The target is a hemerythrin-like domain-containing protein from Burkholderiales: MDISRFMDHHVDILHSIREMRDHSKAGVAEHAGEISRAIMKLRSKVSLHLATENKVMYPAIYALQDPEITKLAHGFQDEMDGLARAFDGFCRRWRQARAVAEDPEGFRNDANTVIKALHQRIQRENMHFYPRLIQAA

The starting binder is a nanobody, numbered straight along its chain: EVQLVESGGGLVQAGGSLGLSCSASGLLFIIYPTGWYRQAPGKQREFVARIRGSGRIDYADTVKGRFTISRDNAKNTVYLQMNSLKPEDTAVYYCSSKIVEGGEYWGQGTLVTVSS

Folding the sequences together gives this model.
């Protein structure tokens, strides 16, 4: 299984998160257009990544029939269902630049929970999940 | 910073009902498995109920049919409805949420006393 492809997706997603956060740090209302465009770019990258994980990575993991890795994968996969719903909600709420500009504090609060969860999830996958998959291959 | 806050504890007669709630800041319950544990004086903490991000629910055998866990995602709040309470249910009830490979978070607990 080619884990490097999934790690490359992570690099792209982290770059998009950084882009969004840089615009937010410079001023949410002032950069609402840039923020909404960054959100739509991030959504595309996350959607591709999740679809590929669900259709390729997880089935390949379960085909290994390794009880320890299977238990870890179940934990990560169950958590991802909730994260995907929270992220989809975040994207729908903030996709329009007007929505971001009209409620900068609401955007900051929402991002500090949802996007932070996404970022921390990627870090946990890179540090604690993907290395186990590389070793098992 | 993650904080979990329980509420709703109190004194109730055996056979009665009581509802607990757990609210969080810094953590979204729709993402992470969240549940209830309880600890009676002099005993080990024990699992009561859990709701996962997917919505899947698990109960301890001792509470099945009497307790119901639920989640309100809009309020970021998890509930435990306790019915047909027994003196054996007397304990401090803790809310807890777990991030896979990322740690466990606990509330301070809320006391439930069931008098006979």
């Amino acid at each position: 299984m080619d884990i490097s492809r999934f790690m490359d997706h992570h690099v792209d997603i982290l770059h998009s998160i950084r882009e969004m956060r840089d615009h937010s740090k410079a001023g949410v209302a002032e950069h609402a257009g840039e923020i909404s465009r960054a959100i739509m770019k991030l959504r595309s990258k996350v959607s591709l990544h999740l679809a590929t994980e669900n259709k390729v990575m997880y089935p390949a993991i379960y085909a290994l029939q390794d009880p320890e890795i299977t238990k870890l994968a179940h934990g990560f996969q169950d958590e991802m269902d909730g994260l995907a719903r929270a992220f989809d909600g975040f994207c729908r709420r903030w996709r329009q630049a007007r929505a971001v500009a009209e409620d900068p504090e609401g955007f900051r609060n929402d991002a500090n929970t949802v996007i932070k969860a996404l970022h921390q999830r990627i870090q946990r996958e890179n540090m604690h999940f993907y290395p186990r998959l590389i070793q098992a291959a | 910073e993650v904080q979990l806050v329980e509420s709703g504890g109190g004194l109730v007669q055996a056979g009665g009902s009581l509802g607990l709630s757990c609210s969080a800041s810094g953590l979204l319950f729709i993402i992470y498995p969240t549940g209830w544990y309880r600890q009676a004086p002099g005993k080990q903490r024990e699992f009561v109920a859990r709701i996962r991000g997917s919505g899947r629910i698990d109960y301890a055998d001792t509470v099945k049919g009497r307790f119901t866990i639920s989640r309100d995602n809009a309020k970021n709040t998890v509930y435990l409805q306790m019915n047909s309470l027994k003196p054996e249910d007397t304990a401090v009830y803790y809310c807890s949420s777990k991030i896979v490979e990322g740690g466990e978070y606990w509330g301070q607990g809320t006391l439930v006393t069931v008098s006979s």

The site is a helical surface of the target, taking in the stretch from Leu72 to Ala86 and another from Thr113 to His128. The nanobody meets it mainly with its CDR1 and CDR3 loops, with some help from CDR2. All structures and effects here are computer predictions, and none has been confirmed by experiment. Each mutant is made from the template, meaning the best design so far, and judged against it.

Should Leu28→Tyr/Ile31→Asp be adopted, the target is predicted to be held far more weakly. In the template's CDR1, Leu28 rests on target Thr113, while Ile31 lies against target Gly82, Leu83 and Ala86. The mutant has no reliable bound pose. Burying a charged aspartate on that nonpolar patch is probably costly, but the bulkier tyrosine could be responsible too.

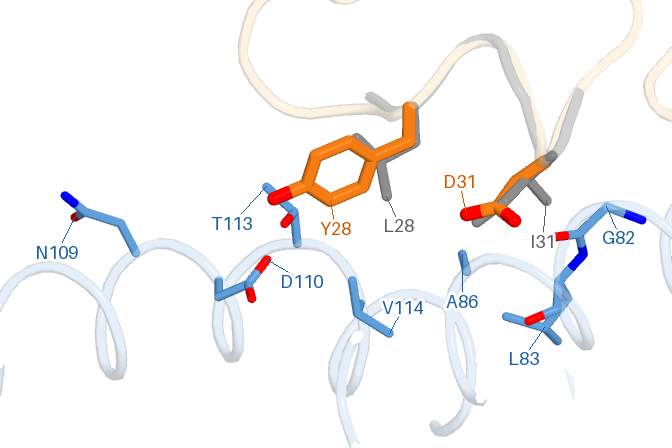
Leu28→Tyr/Ile31→Asp laid onto the template's pose near target Gly82, Leu83, Ala86 and Thr113, with old side chains in gray, new ones in orange and target residues in blue. These views use one predicted model apiece and draw its polar contacts as dashes; the text counts only contacts that most of the models share.

Once Ile99→Gly is in the sequence, predicted affinity is much lower. Ile99, in CDR3, leans on target Arg124, and with glycine the complex can no longer be modelled with confidence. Glycine leaves no side chain to meet the arginine and makes the backbone more flexible, either of which could unsettle the loop.

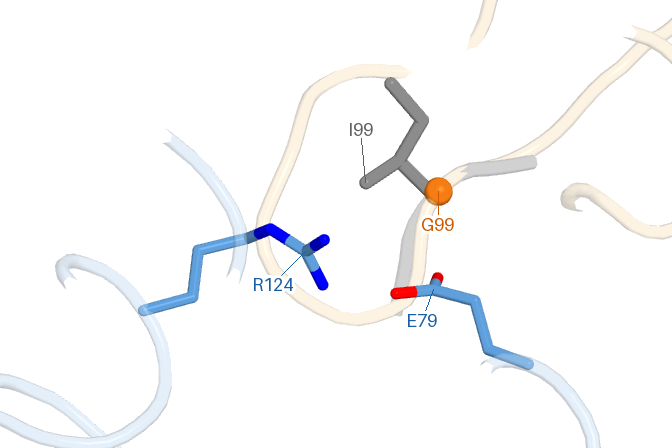
Ile99→Gly laid onto the template's pose, with target Glu79 and Arg124.

With Ile99→Gln/Glu101→Ala, the binder is expected to bind the target more avidly. Gln99 only grazes target Glu79, Gln120 and Arg124, where isoleucine sat against the arginine. Ala101 keeps the glutamate's contacts with target Phe76 and His128 but no longer reaches Leu72, and the binder's Ile31 slips off target Gly82.

The gain evidently does not come from extra packing. Glutamine may suit its polar neighbors, and alanine may spare the cost of pressing a charge against leucine and phenylalanine, though the two effects cannot be separated. This mutant becomes the template.

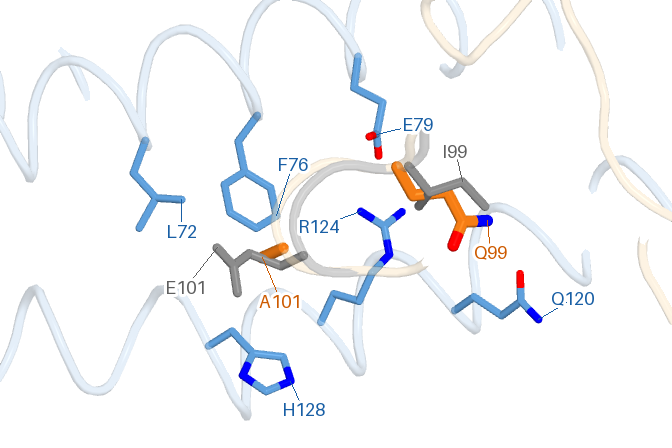
Ile99→Gln/Glu101→Ala, with target Leu72, Phe76, Glu79, Gln120, Arg124 and His128.

Should Tyr32→Glu/Val100→His be adopted, the modelled hold on the target weakens sharply. The template's Tyr32 lies against target Glu79. Its Val100 nestles against target Gly75, Phe76 and Glu79, and hydrogen-bonds through the backbone to Glu79 and Arg124. No convincing pose emerges for the mutant. A new glutamate could repel target Glu79, and histidine may be too large for valine's place. The template stays.

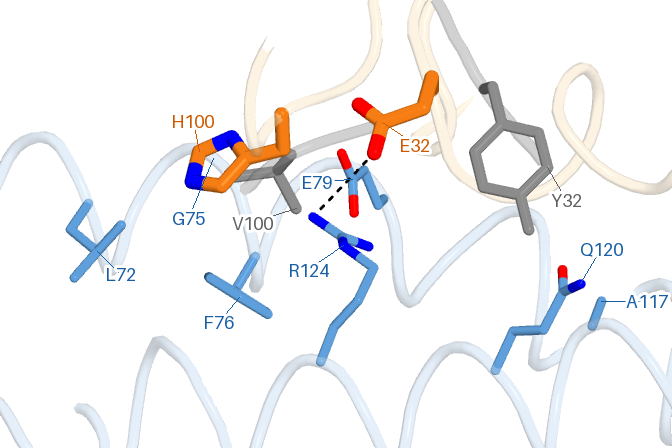
Tyr32→Glu/Val100→His, with target residues including Gly75, Phe76, Glu79 and Arg124.

Once Leu28→Phe is in the sequence, computed affinity is lower. In the present template, Leu28 touches both Thr113 and Val114 of the target. Phenylalanine keeps only Val114, and over in CDR2 the binder's Arg52 loses its packing against target Asp78. Both side chains are hydrophobic, so the difference is more likely one of size and shape.

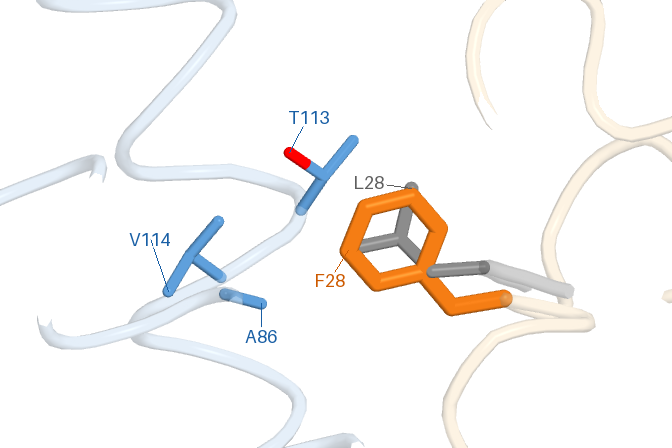
Leu28→Phe, with target Ala86, Thr113 and Val114.

With Gly102→Leu, the binder is predicted to bind much less avidly. This CDR3 glycine hardly brushes target Arg124, whereas leucine packs against it, so the contacts alone do not explain the drop. Perhaps the loop needs a backbone shape that glycine adopts more easily.

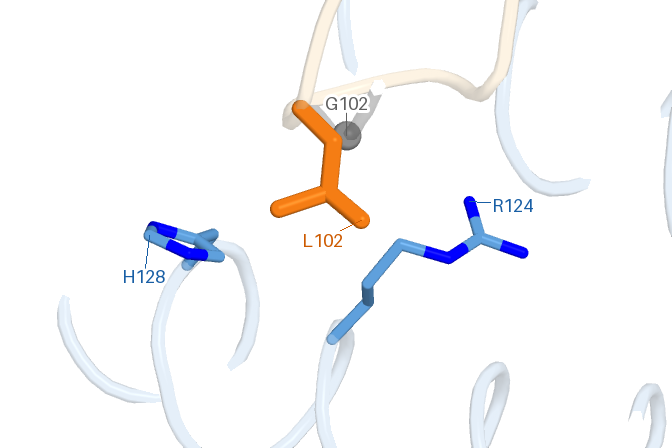
Gly102→Leu, with target Arg124 and His128.

Should Phe29→Leu be adopted, the target is expected to be held more tightly. Neither side chain makes lasting contact with the target from this CDR1 position. Elsewhere, the binder's Ser54 settles against target Asp81, while its Ile31 leaves target Ala86. The effect seems indirect, possibly a change in how CDR1 sits on the nanobody's core. Leu29 is carried into the template.

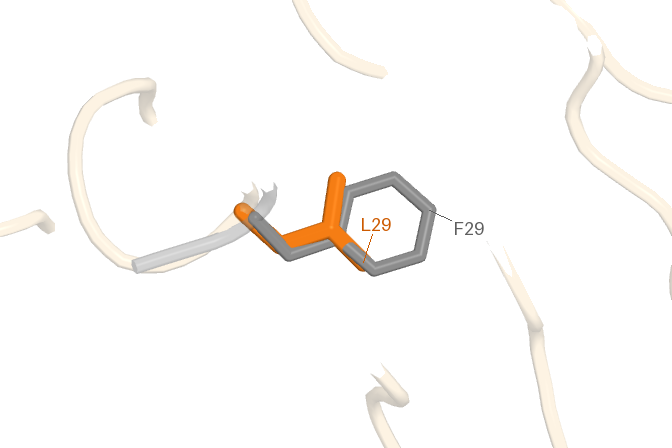
Phe29→Leu, with no target residue near enough to be drawn.

Once Leu28→Phe/Ile31→Phe is in the sequence, predicted affinity falls steeply. The template has Leu28 on target Thr113 and Val114, and Ile31 on target Glu79 and Leu83. With rings at both positions, no dependable pose is found. Phe28 was already unfavorable alone, so this says little about Phe31 itself, although crowding against the helices is a plausible cause.

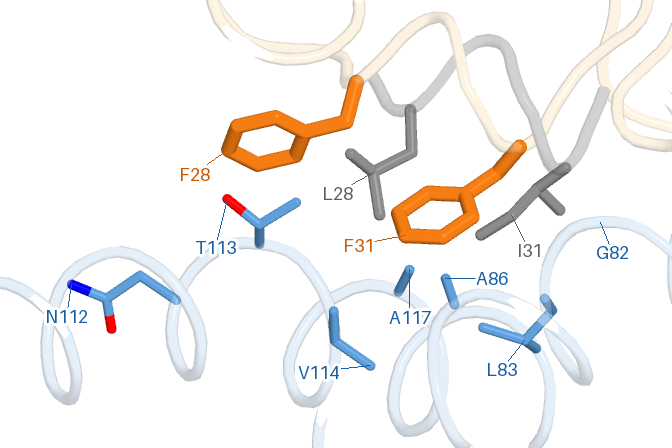
Leu28→Phe/Ile31→Phe, with target residues including Leu83, Ala86, Thr113 and Val114.

With Val100→Ala, the binder is predicted to bind about as avidly as before. Alanine gives up valine's packing on target Glu79, but it still touches Gly75 and Phe76 and preserves the backbone hydrogen bonds to Glu79 and Arg124. That suggests the position contributes largely through its main chain and a small nonpolar contact. The template keeps valine.

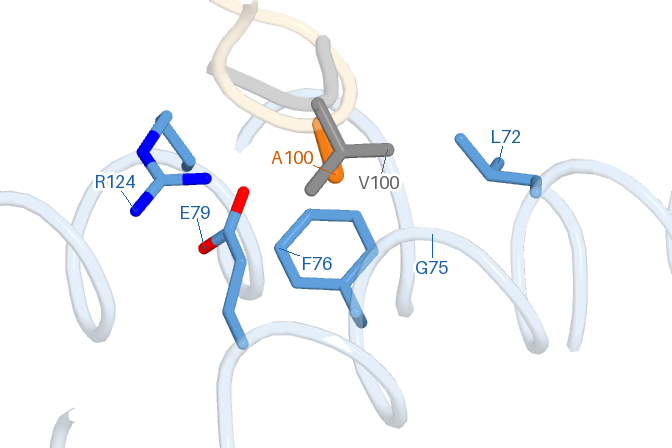
Val100→Ala, with target Leu72, Gly75, Phe76, Glu79 and Arg124.

Should Ile30→Glu be adopted, the modelled grip on the target tightens. Ile30, in CDR1, simply rests against target Arg85. Glutamate forms a salt bridge with that arginine, adds a backbone hydrogen bond to it and packs on target Ala86. Pairing opposite charges probably makes better use of Arg85 than a hydrocarbon side chain can. Glu30 joins the template.

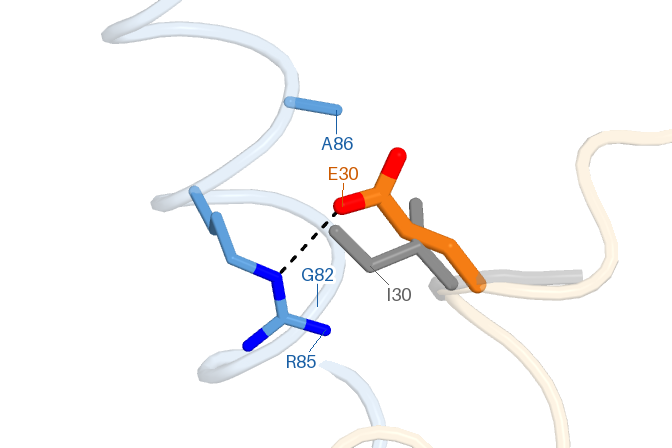
Ile30→Glu, with target Gly82, Arg85 and Ala86.

Once Glu30→Trp/Gln99→Ala is in the sequence, computed affinity is far lower. Tryptophan covers target Arg85 and Ala86, but the salt bridge and backbone hydrogen bond are gone. Ala99 still touches target Arg124, as Gln99 does in this template. The binder's Gly53 gains a backbone hydrogen bond to target Asp78, while its Ile31 and Ser54 part from target Glu79 and Asp81, respectively. Losing the charge pair is a likely contributor, though the shorter side chain at 99 may also matter.

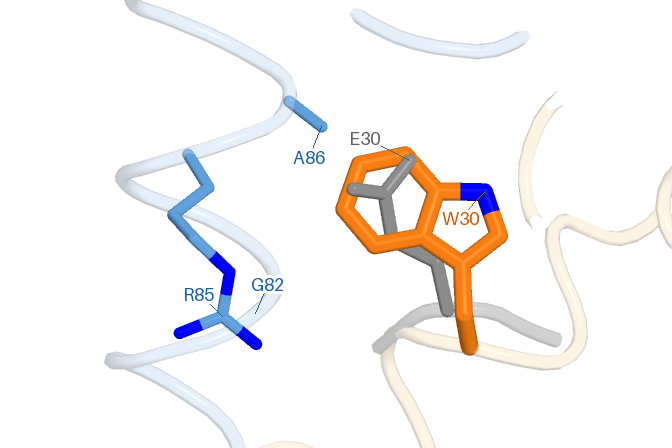
Glu30→Trp, with target Gly82, Arg85 and Ala86.

With Gly26→Ser, the binder is expected to bind much as the template does. Gly26, at the start of CDR1, only skims target Lys116, and serine makes no consistent contact. The position appears too peripheral for so small a replacement to matter, and glycine is retained.

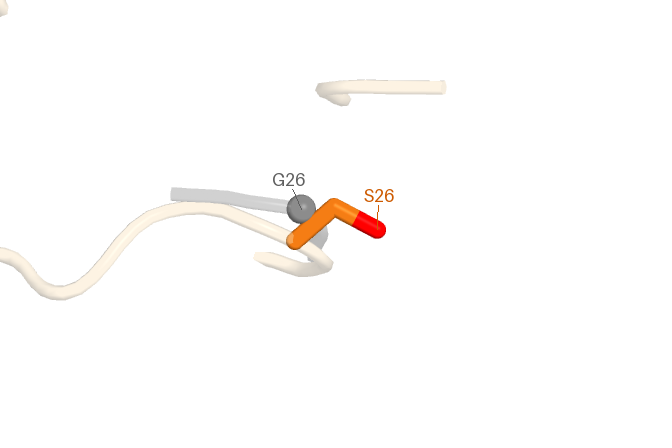
Gly26→Ser, with no target residue within drawing range.

Should Leu28→Trp be adopted, the target is predicted to be held far more loosely. Tryptophan touches target Thr113 but loses leucine's contact with Val114. As with phenylalanine, a broad, rigid ring seems to fit this spot less well than a compact, branched side chain.

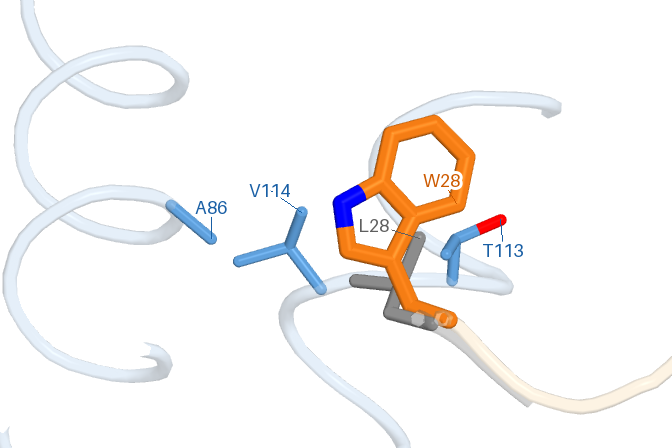
Leu28→Trp, with target Ala86, Thr113 and Val114.

Once Tyr32→Leu is in the sequence, modelled affinity is much lower. Leucine packs on target Glu79 just as tyrosine does, but contacts shift around it. The binder's Leu28 reaches target Ala117 and its Gln99 hydrogen-bonds to target Gln120, while in CDR2, Arg52 and Ser54 lose their packing on target Asp78 and Asp81. The tyrosine may help seat the nanobody so that all its loops engage together.

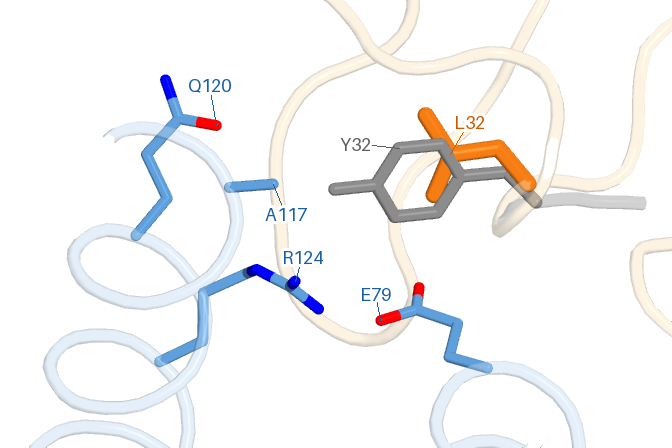
Tyr32→Leu, with target Glu79, Ala117, Gln120 and Arg124.

With Leu28→Phe, now on a template carrying Leu29 and Glu30, the binder is predicted to bind far less avidly. This time the ring keeps leucine's contacts with target Thr113 and Val114 and adds Ala86, and the binder's Gln99 gains a hydrogen bond to target Gln120. These contacts do not account for the loss, but it agrees with every other mutant that puts a ring at 28.

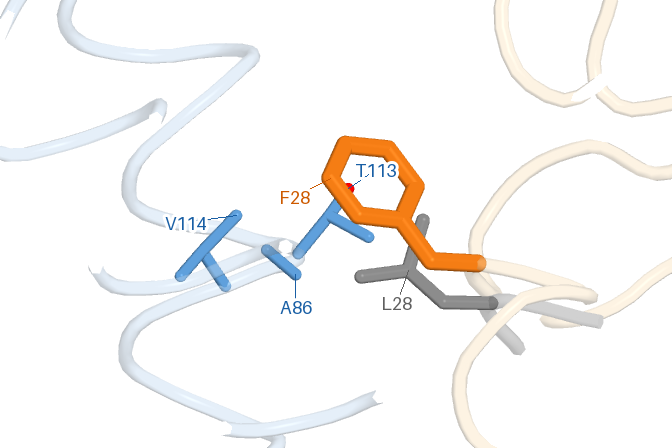
Leu28→Phe on the later template, with target Ala86, Thr113 and Val114.

The best design overall carries Phe29→Leu/Ile30→Glu/Ile99→Gln/Glu101→Ala. It has a confidently modelled interface and is predicted to bind far better than the starting nanobody.

Its sequence is: EVQLVESGGGLVQAGGSLGLSCSASGLLLEIYPTGWYRQAPGKQREFVARIRGSGRIDYADTVKGRFTISRDNAKNTVYLQMNSLKPEDTAVYYCSSKQVAGGEYWGQGTLVTVSS

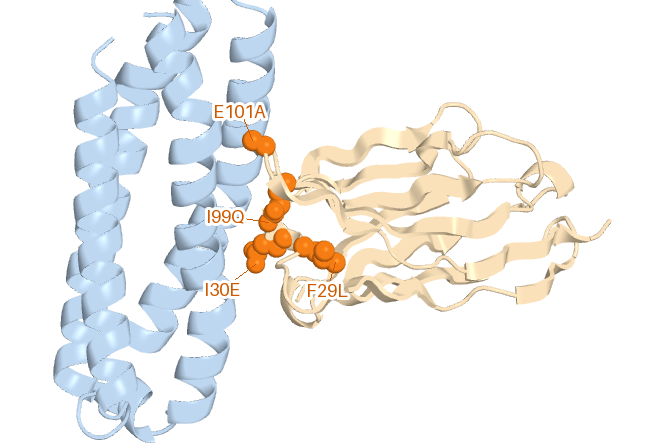
The whole final complex, with the target in pale blue, the binder in pale orange and the side chains that differ from the start as orange spheres.

For this target, the predictions favor a CDR1 with leucine at 28 against target Thr113 and Val114, an acidic residue at 30 paired with target Arg85, and tyrosine at 32 over target Glu79. Isoleucine serves at 31, on target Glu79, Gly82 and Leu83, though it was never replaced alone. Leucine is preferred to phenylalanine at 29, despite making no steady contact.

In CDR3, they favor a small nonpolar residue at 100, valine or alanine, with its backbone bonded to target Glu79 and Arg124. Around it belong glycine at 102 and the jointly introduced Gln99 and Ala101, the former on target Arg124 and the latter on target Phe76 and His128. CDR2 completes the modelled interface: Arg52 forms a salt bridge with target Asp78, the Gly53 backbone bonds to target Arg85, and Ser54 rests on target Asp81. The framework's Arg71 sits near target Arg85, a like-charge encounter that remains untested.

The predictions argue against aromatic rings at 28, glycine at 99, and leucine at 32 or 102. Added bulk tends to fare poorly here even when it brings new contacts, and the favored binder relies on compact side chains and well-matched charges.